Target, a HIT domain-containing protein from Bacteria candidate phyla: MTEKTIFHRIRDKEIPASIVYEDDEVLAFKDIHPKAPTHLLFIAKKDEDFVPSIDDLTEETAHVPGLLIRKAQKFAQEHGITGYQLKFHVGKGGGQEVFYLHLHFLSEQKLADD

Starting design, an 86-residue minibinder: SEPTPEERARYRRQLERLLREHPSLRESIARLAREYGITSEGGLREVFEAAFDIYARFAGEGMSESELIMLIAYQFSAHARAYAAR

Structure prediction before any mutation:
């Protein structure tokens, strides 16, 4: 499938999402079906960093999971979140429904504001 | 892109089917309405119609059923938040 996913459209601001963090490299927004009091999705913004799933990583994109993890770590520090889980769902069998690599950030601590 | 009237009617029926068949979507809509304090049927209708306007622009662009469910939920969330801020 070569068509844009919903996360491409969120990245490109074609549809709104509850964005909680954004810089030149990544975007973080609330999962619309949260499984925890804080449930965020972190995605890479640059076209060269796009990969559909962990199972599709190449030498050129191998750094992307680390980028997402590091941004999530900094986010947690800046928001006083001291405990959280980081997850990638890999493939349909792993529960992946959108084939745009995204890191799940889950915490029992709530975000202040929004 | 803007749908024709016929396409728009088809997308509305599609969305009505998704709401009937997916209790989790209905639960998410209800949760979002409570979160933003939308208690009147008029308010709910207004927010849902605004969300549908965006849904209809994208419904014909190759989205999977899971993506369409996410689309309407994200639009409802955004429009519910805007409605509550007025």
């Amino acid at each position: 499938m070569t068509e844009k996913t919903i996360f491409h459209r969120i990245r490109d601001k074609e549809i709104p999402a509850s964005i909680v963090y954004e810089d030149d490299e990544v975007l973080a927004f609330k999962d619309i079906h949260p499984k925890a009091p804080t449930h965020l999705l972190f995605i890479a913004k640059k076209d060269e960093d796009f990969v559909p799933s962990i199972d599709d990583l190449t030498e050129e994109t191998a750094h992307v999971p680390g980028l997402l993890i590091r941004k999530a770590q900094k986010f947690a520090q800046e928001h006083g979140i001291t405990g959280y889980q980081l997850k990638f769902h890999v493939g349909k069998g792993g529960g992946q429904e959108v084939f745009y690599l995204h890191l799940h950030f889950l915490s029992e601590q709530k975000l202040a504001d929004d | 892109s803007e749908p024709t009237p016929e396409e728009r009617a088809r997308y509305r029926r599609q969305l009505e089917r998704l709401l009937r068949e997916h209790p989790s979507l209905r639960e998410s809509i209800a949760r979002l309405a409570r979160e933003y304090g939308i208690t009147s049927e008029g308010g709910l209708r207004e927010v849902f119609e605004a969300a549908f306007d965006i849904y209809a622009r994208f419904a014909g662009e190759g989205m999977s059923e899971s993506e369409l469910i996410m689309l309407i939920a994200y639009q409802f969330s955004a429009h519910a938040r805007a409605y509550a801020a007025r």

The site on the target takes in a helix carrying Ile6, Arg9 and Ile10, the loop from Glu14 to Ser18, the stretch from Phe29 to Pro34, and a loop carrying Glu97 and Val98. The binder lays helix 4 across this largely hydrophobic surface. Its helix 2 meets target Ile32 to Pro34, while helix 3 and the following loop sit by target Arg9. All structures and outcomes here are computed predictions, and none has been measured in a lab.

Step 1 is Tyr74Trp, in binder helix 4. The tyrosine lies against target Ile10, Ala17, Phe29 and Ile32 and hydrogen-bonds to the Lys30 backbone. Computed binding goes down sharply, and the starting design remains the baseline. The variant cannot be placed reliably on the target, perhaps because the double ring is too large for this pocket.

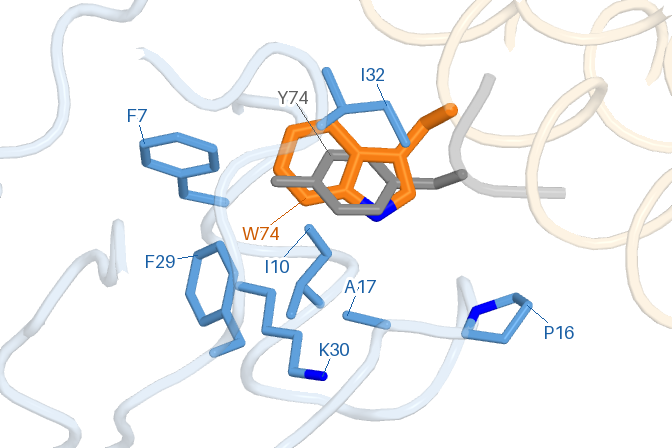
Tyr74Trp among target Ile10, Ala17, Phe29, Lys30 and Ile32, with the old side chain gray, the new one orange and target residues blue. Here and below, any dashes link polar atoms that lie close in one sampled model; a bond that most other predictions lack is treated as absent in the text.

Step 2, Glu67Thr, replaces a helix 4 glutamate that touches target Ile6 and hydrogen-bonds to its backbone. The result is a far poorer predicted binder, with no dependable model of the complex. Target Ile6 begins a helix, where exposed backbone NH groups suit a carboxylate, and a short, neutral threonine probably cannot serve as that partner.

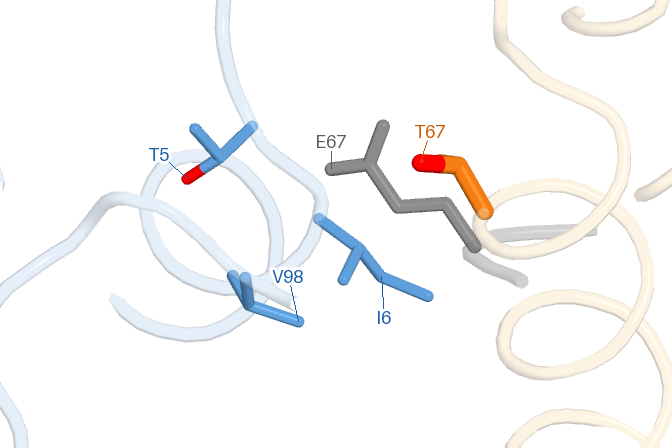
Glu67Thr beside target Thr5, Ile6 and Val98.

Step 3 makes Met63Phe in the loop before binder helix 4, where methionine only grazes target Arg9. Computed binding goes up, and Phe63 joins the baseline. The ring rests on target Thr5 and Ile6, which likely extends the buried surface to a position that had contributed little.

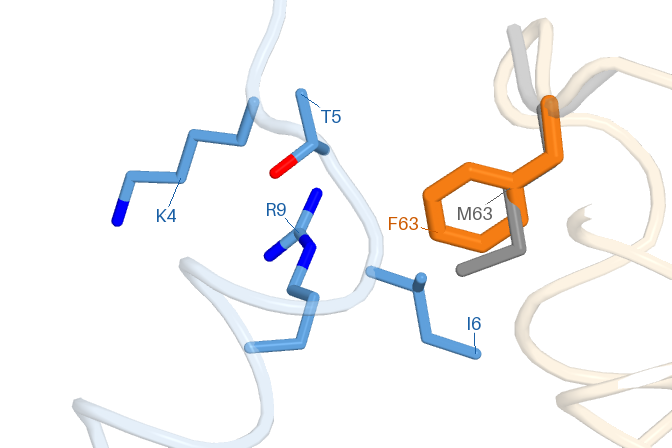
Met63Phe with target Lys4, Thr5, Ile6 and Arg9.

In step 4, Ser77Glu, the original helix 4 serine scarcely reaches target Ser18 and Ile32. The replacement is predicted to be helpful and is carried forward. Glutamate hydrogen-bonds to Ser18 and leans on Ile32, so its greater reach is a plausible reason. Binder Met70 also picks up a contact with target Phe7.

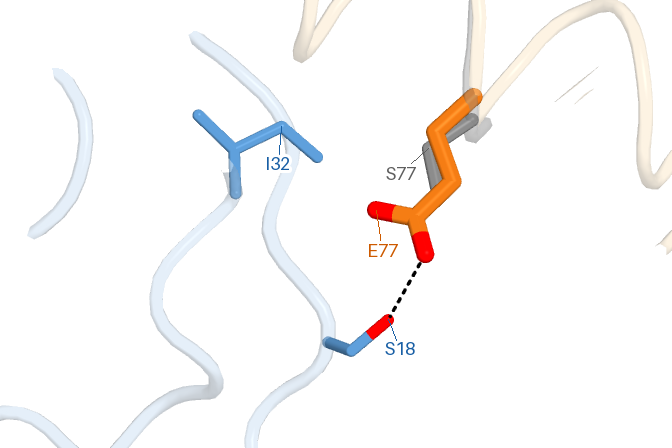
Ser77Glu with target Ser18 and Ile32.

Step 5, Glu61Ser, changes a binder loop residue that forms a salt bridge with target Arg9. Computed binding is about level, and the baseline stays. Serine only brushes target Glu3 and Arg9, while binder Phe63 gains target Ile15 and binder Met70 leaves Phe7. The bridge may be worth little, or the new packing may offset its loss.

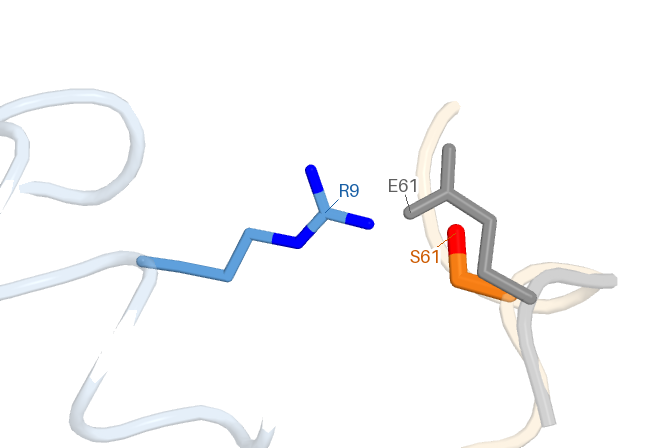
Glu61Ser next to target Arg9.

Step 6 combines Glu67Leu and Glu77Phe in helix 4. Binder Glu67 contacts target Thr5 and Ile6 and bonds to the Ile6 backbone, while binder Glu77 bonds to target Ser18 and touches Ile32. The pair is predicted to be very harmful, and no reliable bound arrangement emerges. Neither new side chain can make those hydrogen bonds, which may explain the drop, but their separate effects are unknown.

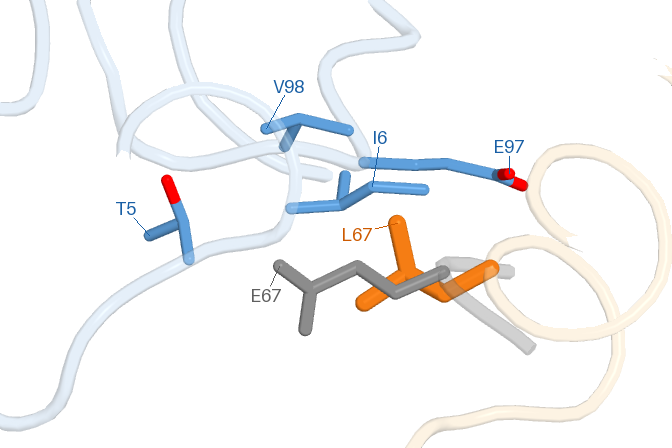
Glu67Leu near target Thr5, Ile6, Glu97 and Val98.

Step 7 is Phe58Tyr, on a helix 3 ring that sits against target Arg9 and Ile15. It is predicted to be harmless, with no gain, and is not kept. Tyrosine retains both contacts and adds a hydrogen bond to the backbone of target Glu14, which may merely substitute for a bond to water.

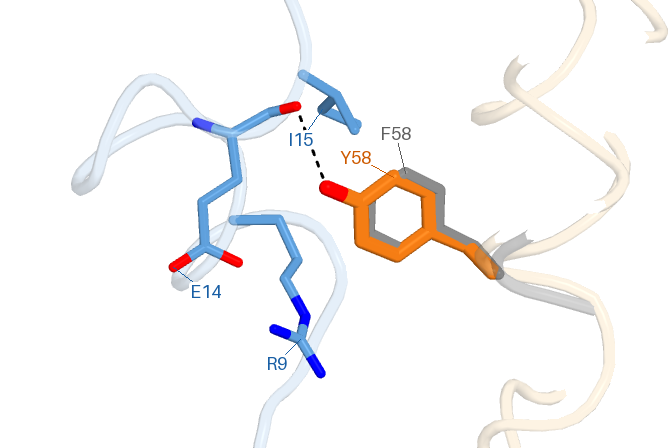
Phe58Tyr with target Arg9, Glu14 and Ile15.

Step 8, Tyr74Met, returns to the tyrosine held among target Ile10, Ala17, Phe29 and Ile32 and bonded to the Lys30 backbone. This variant is a poorer predicted binder than the baseline. Methionine reaches the same hydrophobic residues without the hydrogen bond, and binder Met70 loses target Phe7. A flexible chain probably fills the pocket less well than a flat ring.

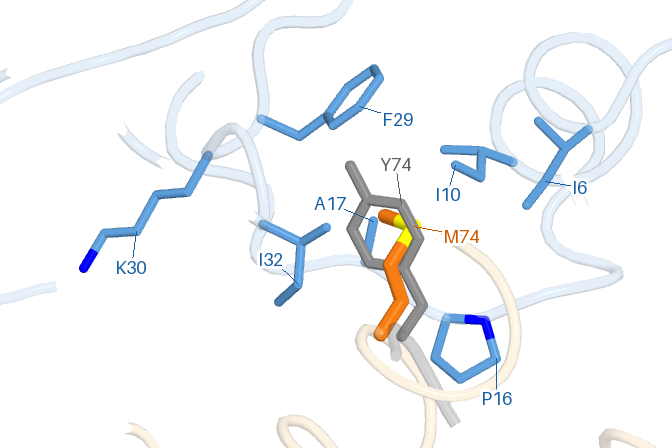
Tyr74Met among target Ile10, Ala17, Phe29, Lys30 and Ile32.

Step 9 makes Gly62Asn in the binder loop, where glycine has only a glancing contact with target Glu3. Computed binding hardly moves, so glycine stays. Asparagine touches and hydrogen-bonds to Glu3, binder Leu32 gains target Ile32, and binder Met70 loses target Phe7. A bond so near the target's N-terminus may be too mobile to add much.

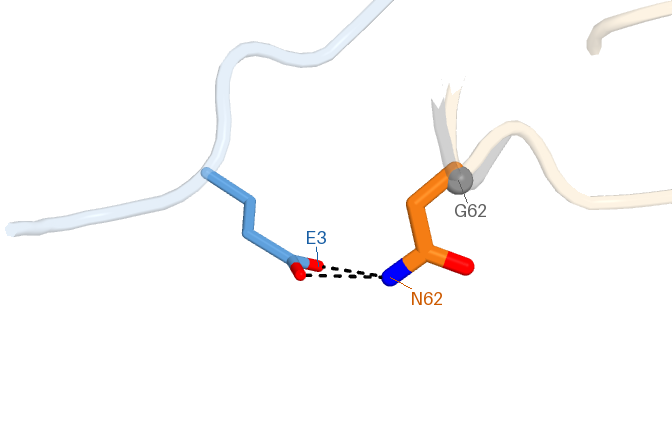
Gly62Asn beside target Glu3.

Step 10, Leu32Phe, enlarges a residue of binder helix 2 that just skims the target's Ile32. Computed binding goes down. The ring does settle against that isoleucine, and binder Met70 loses target Phe7, as it also does in harmless steps. The contacts do not explain the decline.

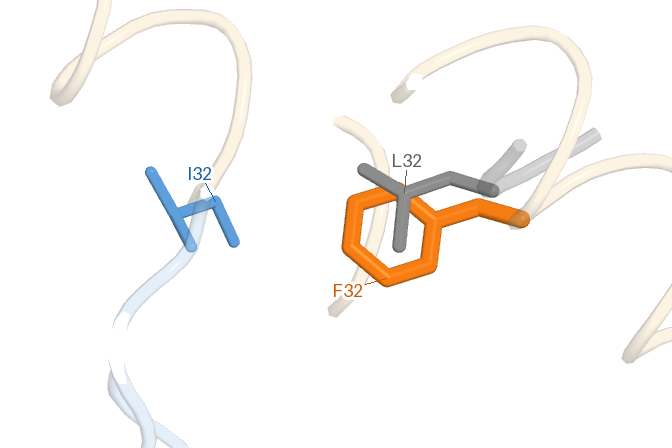
Binder Leu32Phe beside target Ile32.

In step 11, Ala73Val, the helix 4 alanine already rests against target Ile32. The replacement is predicted to be harmful. Valine keeps that contact and finds no new partner. Its branched side chain may crowd a close fit or sit less comfortably in a helix, though the contacts alone give no reason.

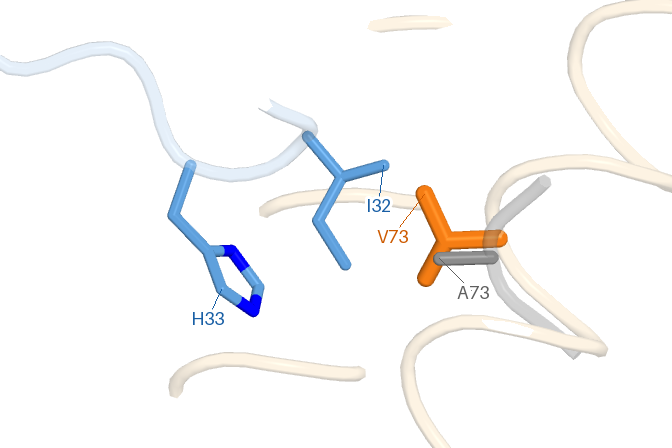
Ala73Val with target Ile32 and His33.

Step 12 is Glu67Ser, at the glutamate that lies against target Thr5 and Ile6 and bonds to the Ile6 backbone. The variant is a poorer predicted binder. Serine makes only faint contact with target Ile6 and Val98, the hydrogen bond is gone, and binder Met70 parts from target Phe7. As with threonine, the side chain seems to lack the reach and charge that suit the start of this target helix.

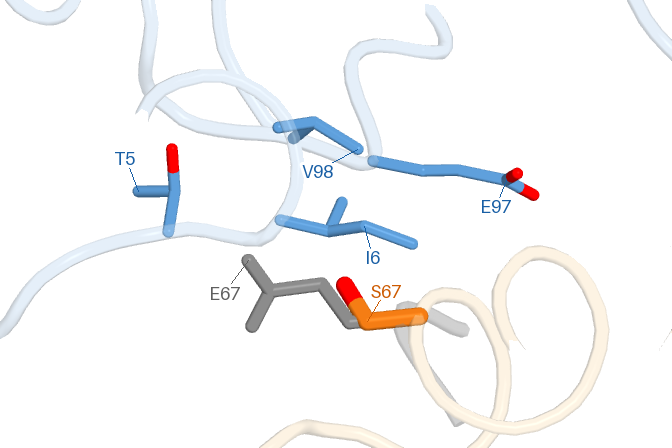
Glu67Ser near target Thr5, Ile6, Glu97 and Val98.

Step 13, Gly62Pro, revisits the loop glycine at the fringe of target Glu3. It is predicted to be harmless, and the baseline is unchanged. Proline rests on Glu3, and binder Met70 again loses target Phe7. Together with the asparagine result, this suggests a tolerant position where added contact earns little.

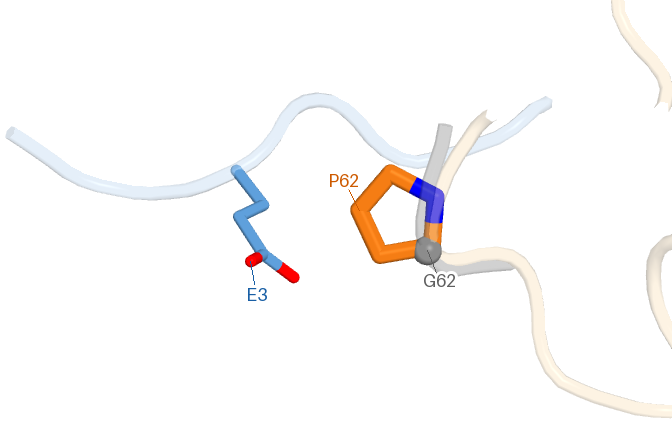
Gly62Pro beside target Glu3.

Step 14, Glu77Arg, reverses the charge of the residue that bonds to target Ser18 and leans on Ile32. Computed binding falls. Arginine preserves both interactions but brings its positive charge close to target Lys30. Repulsion is the likely cost, so length alone appears insufficient here.

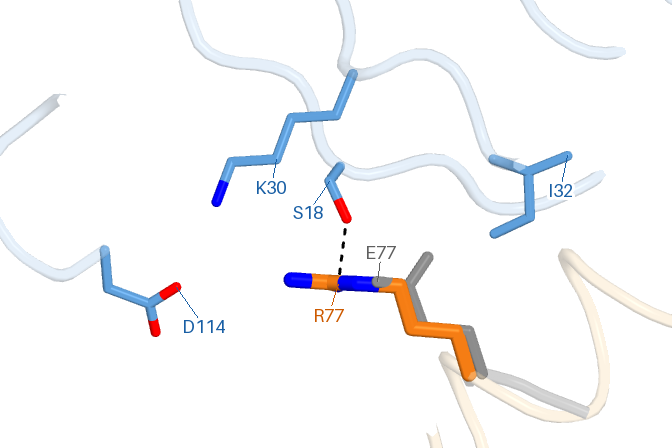
Glu77Arg with target Ser18, Lys30, Ile32 and Asp114.

Step 15 makes His22Asn in a binder loop, at a residue with no persistent contact with the target. Computed binding is essentially unchanged, and histidine is retained. Asparagine also stays clear of the target, which probably explains the result. The contact between binder Met70 and target Phe7 disappears even with this remote replacement, so it looks marginal.

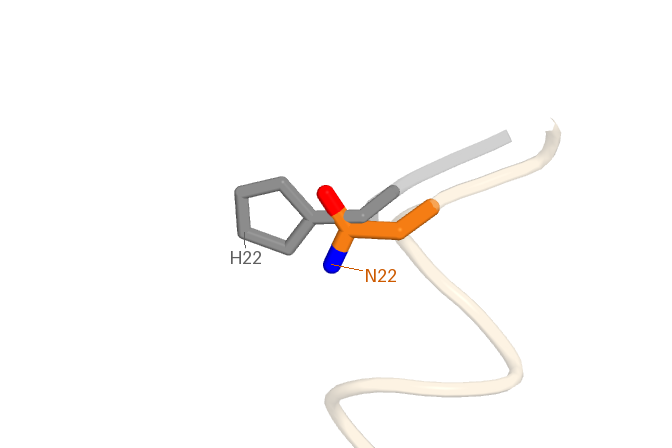
His22Asn, with no target residue near enough to be drawn.

Step 16 is Ser64Arg, at a binder loop serine that lightly touches target Glu97. It is predicted to be harmful. Arginine lies against target Phe99, and binder Ser66 gains a hydrogen bond to the Glu97 backbone, but the new charge sits near target Lys92. That repulsion may outweigh the added contacts.

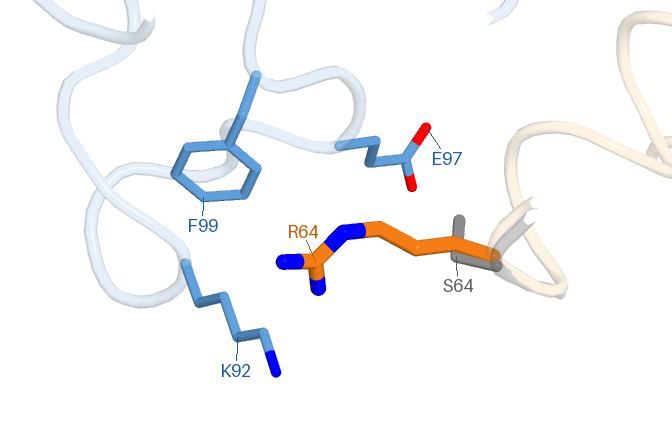
Ser64Arg with target Lys92, Glu97 and Phe99.

Step 17 pairs Ser28Thr in helix 2 with Gln75Ser in helix 4. The original serine hydrogen-bonds to target His33, and the glutamine rests on target Pro16. Computed binding goes up by a large margin, and both replacements enter the baseline. Thr28 keeps the bond and also packs against His33, while Ser75 scarcely meets Pro16. Elsewhere, binder Ile54 reaches target Pro16, binder Phe63 reaches target Ile15, and binder Tyr74 adds a bond to the target Ile32 backbone, though binder Met70 loses target Phe7. The extra methyl may improve packing, and the smaller residue at 75 may let the surfaces settle closer, but neither replacement is tested alone.

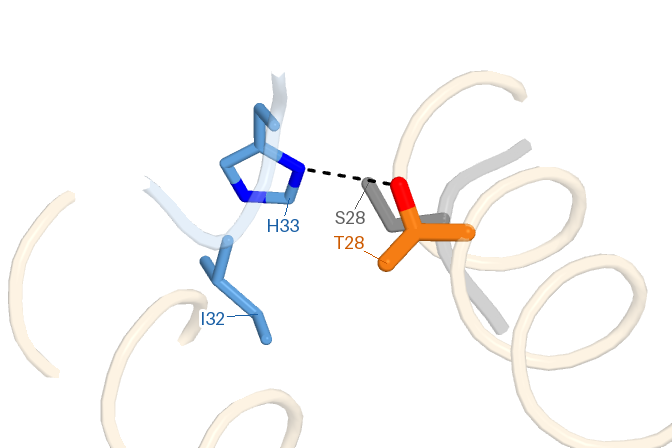
Ser28Thr with target Ile32 and His33.

Step 18, Tyr74Phe, removes the hydroxyl from the pocket tyrosine, which now bonds to the backbones of target Lys30 and Ile32. Computed binding holds steady, and the baseline keeps tyrosine. Phenylalanine loses those bonds but still contacts target Ile10, Ala17, Phe29 and Ile32. Set beside tryptophan and methionine on earlier baselines, this suggests that the size and shape of the ring matter more than the hydroxyl.

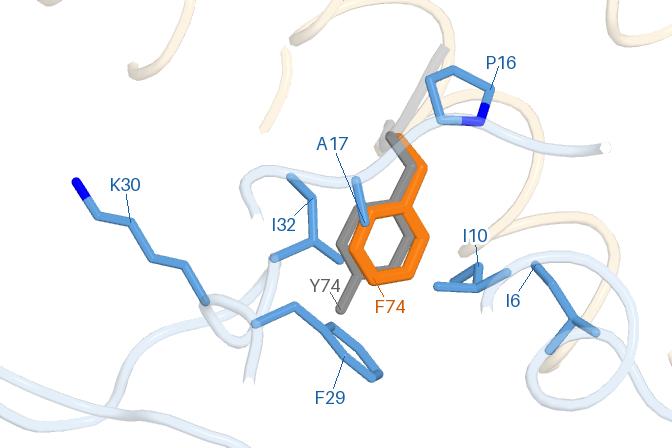
Tyr74Phe among target Ile10, Ala17, Phe29, Lys30 and Ile32.

Step 19 makes Phe63Arg, at the loop ring that covers target Thr5, Ile6 and Ile15. The result is a poorer predicted binder. Arginine trades that packing for a bond to the backbone of target Lys4 and approaches the like-charged Arg9. Binder Glu61 loses its salt bridge to Arg9, while binder Met70 gains target Glu97. Lost hydrophobic cover and charge repulsion probably both contribute.

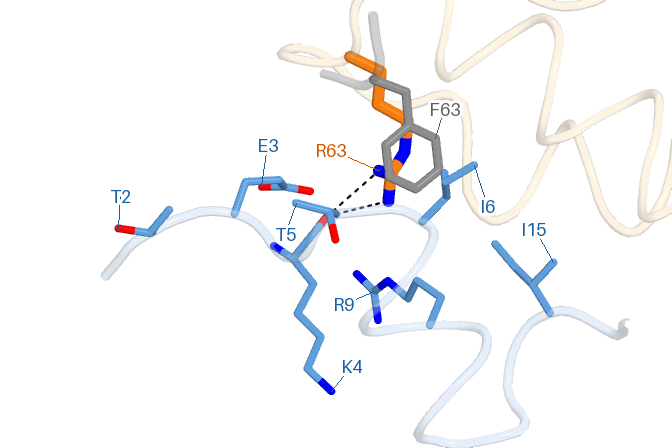
Phe63Arg with target Lys4, Thr5, Ile6, Arg9 and Ile15.

The best design in the series is the baseline from step 17. It carries Ser28Thr, Met63Phe, Gln75Ser and Ser77Glu and is a far better predicted binder than the start, with a confidently modelled interface.

Final design: SEPTPEERARYRRQLERLLREHPSLRETIARLAREYGITSEGGLREVFEAAFDIYARFAGEGFSESELIMLIAYSFEAHARAYAAR

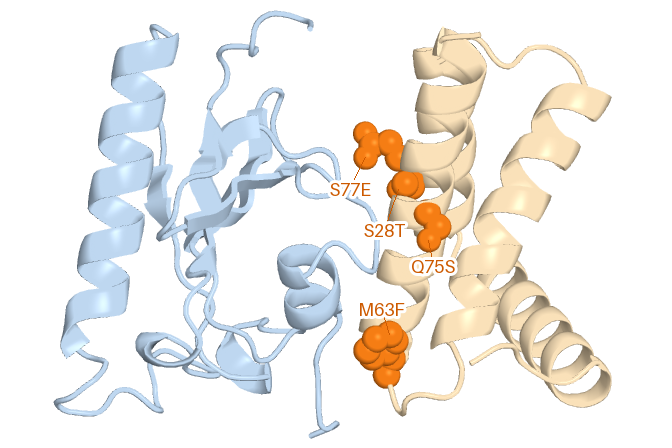
The whole final complex, with the target pale blue, the binder pale orange and the side chains that differ from the start as orange spheres.

Against this target, the predictions favor an interface built on binder helix 4. Position 74 needs a single aromatic ring, tyrosine or phenylalanine, in the pocket of target Ile10, Ala17, Phe29 and Ile32. Position 67 does best as a glutamate reaching the target Ile6 backbone, and position 73 as a small alanine against target Ile32. Glutamate is also preferred at 77, although in the final model it only packs against Ile32 and binder Arg81 supplies the bond to target Ser18. Around this core, the predictions favor phenylalanine at 63 over target Thr5, Ile6 and Ile15, and threonine at 28 together with serine at 75.

They disfavor tryptophan or methionine at binder position 74, short side chains at 67, added bulk at 32 or 73, and arginine at 63, 64 or 77, where it meets target Arg9, Lys92 or Lys30 respectively. Extra hydrogen bonds from binder positions 58 and 62 bring no predicted gain, so well-fitted packing and compatible charge appear to count for more than added polar contacts at the edge of the site.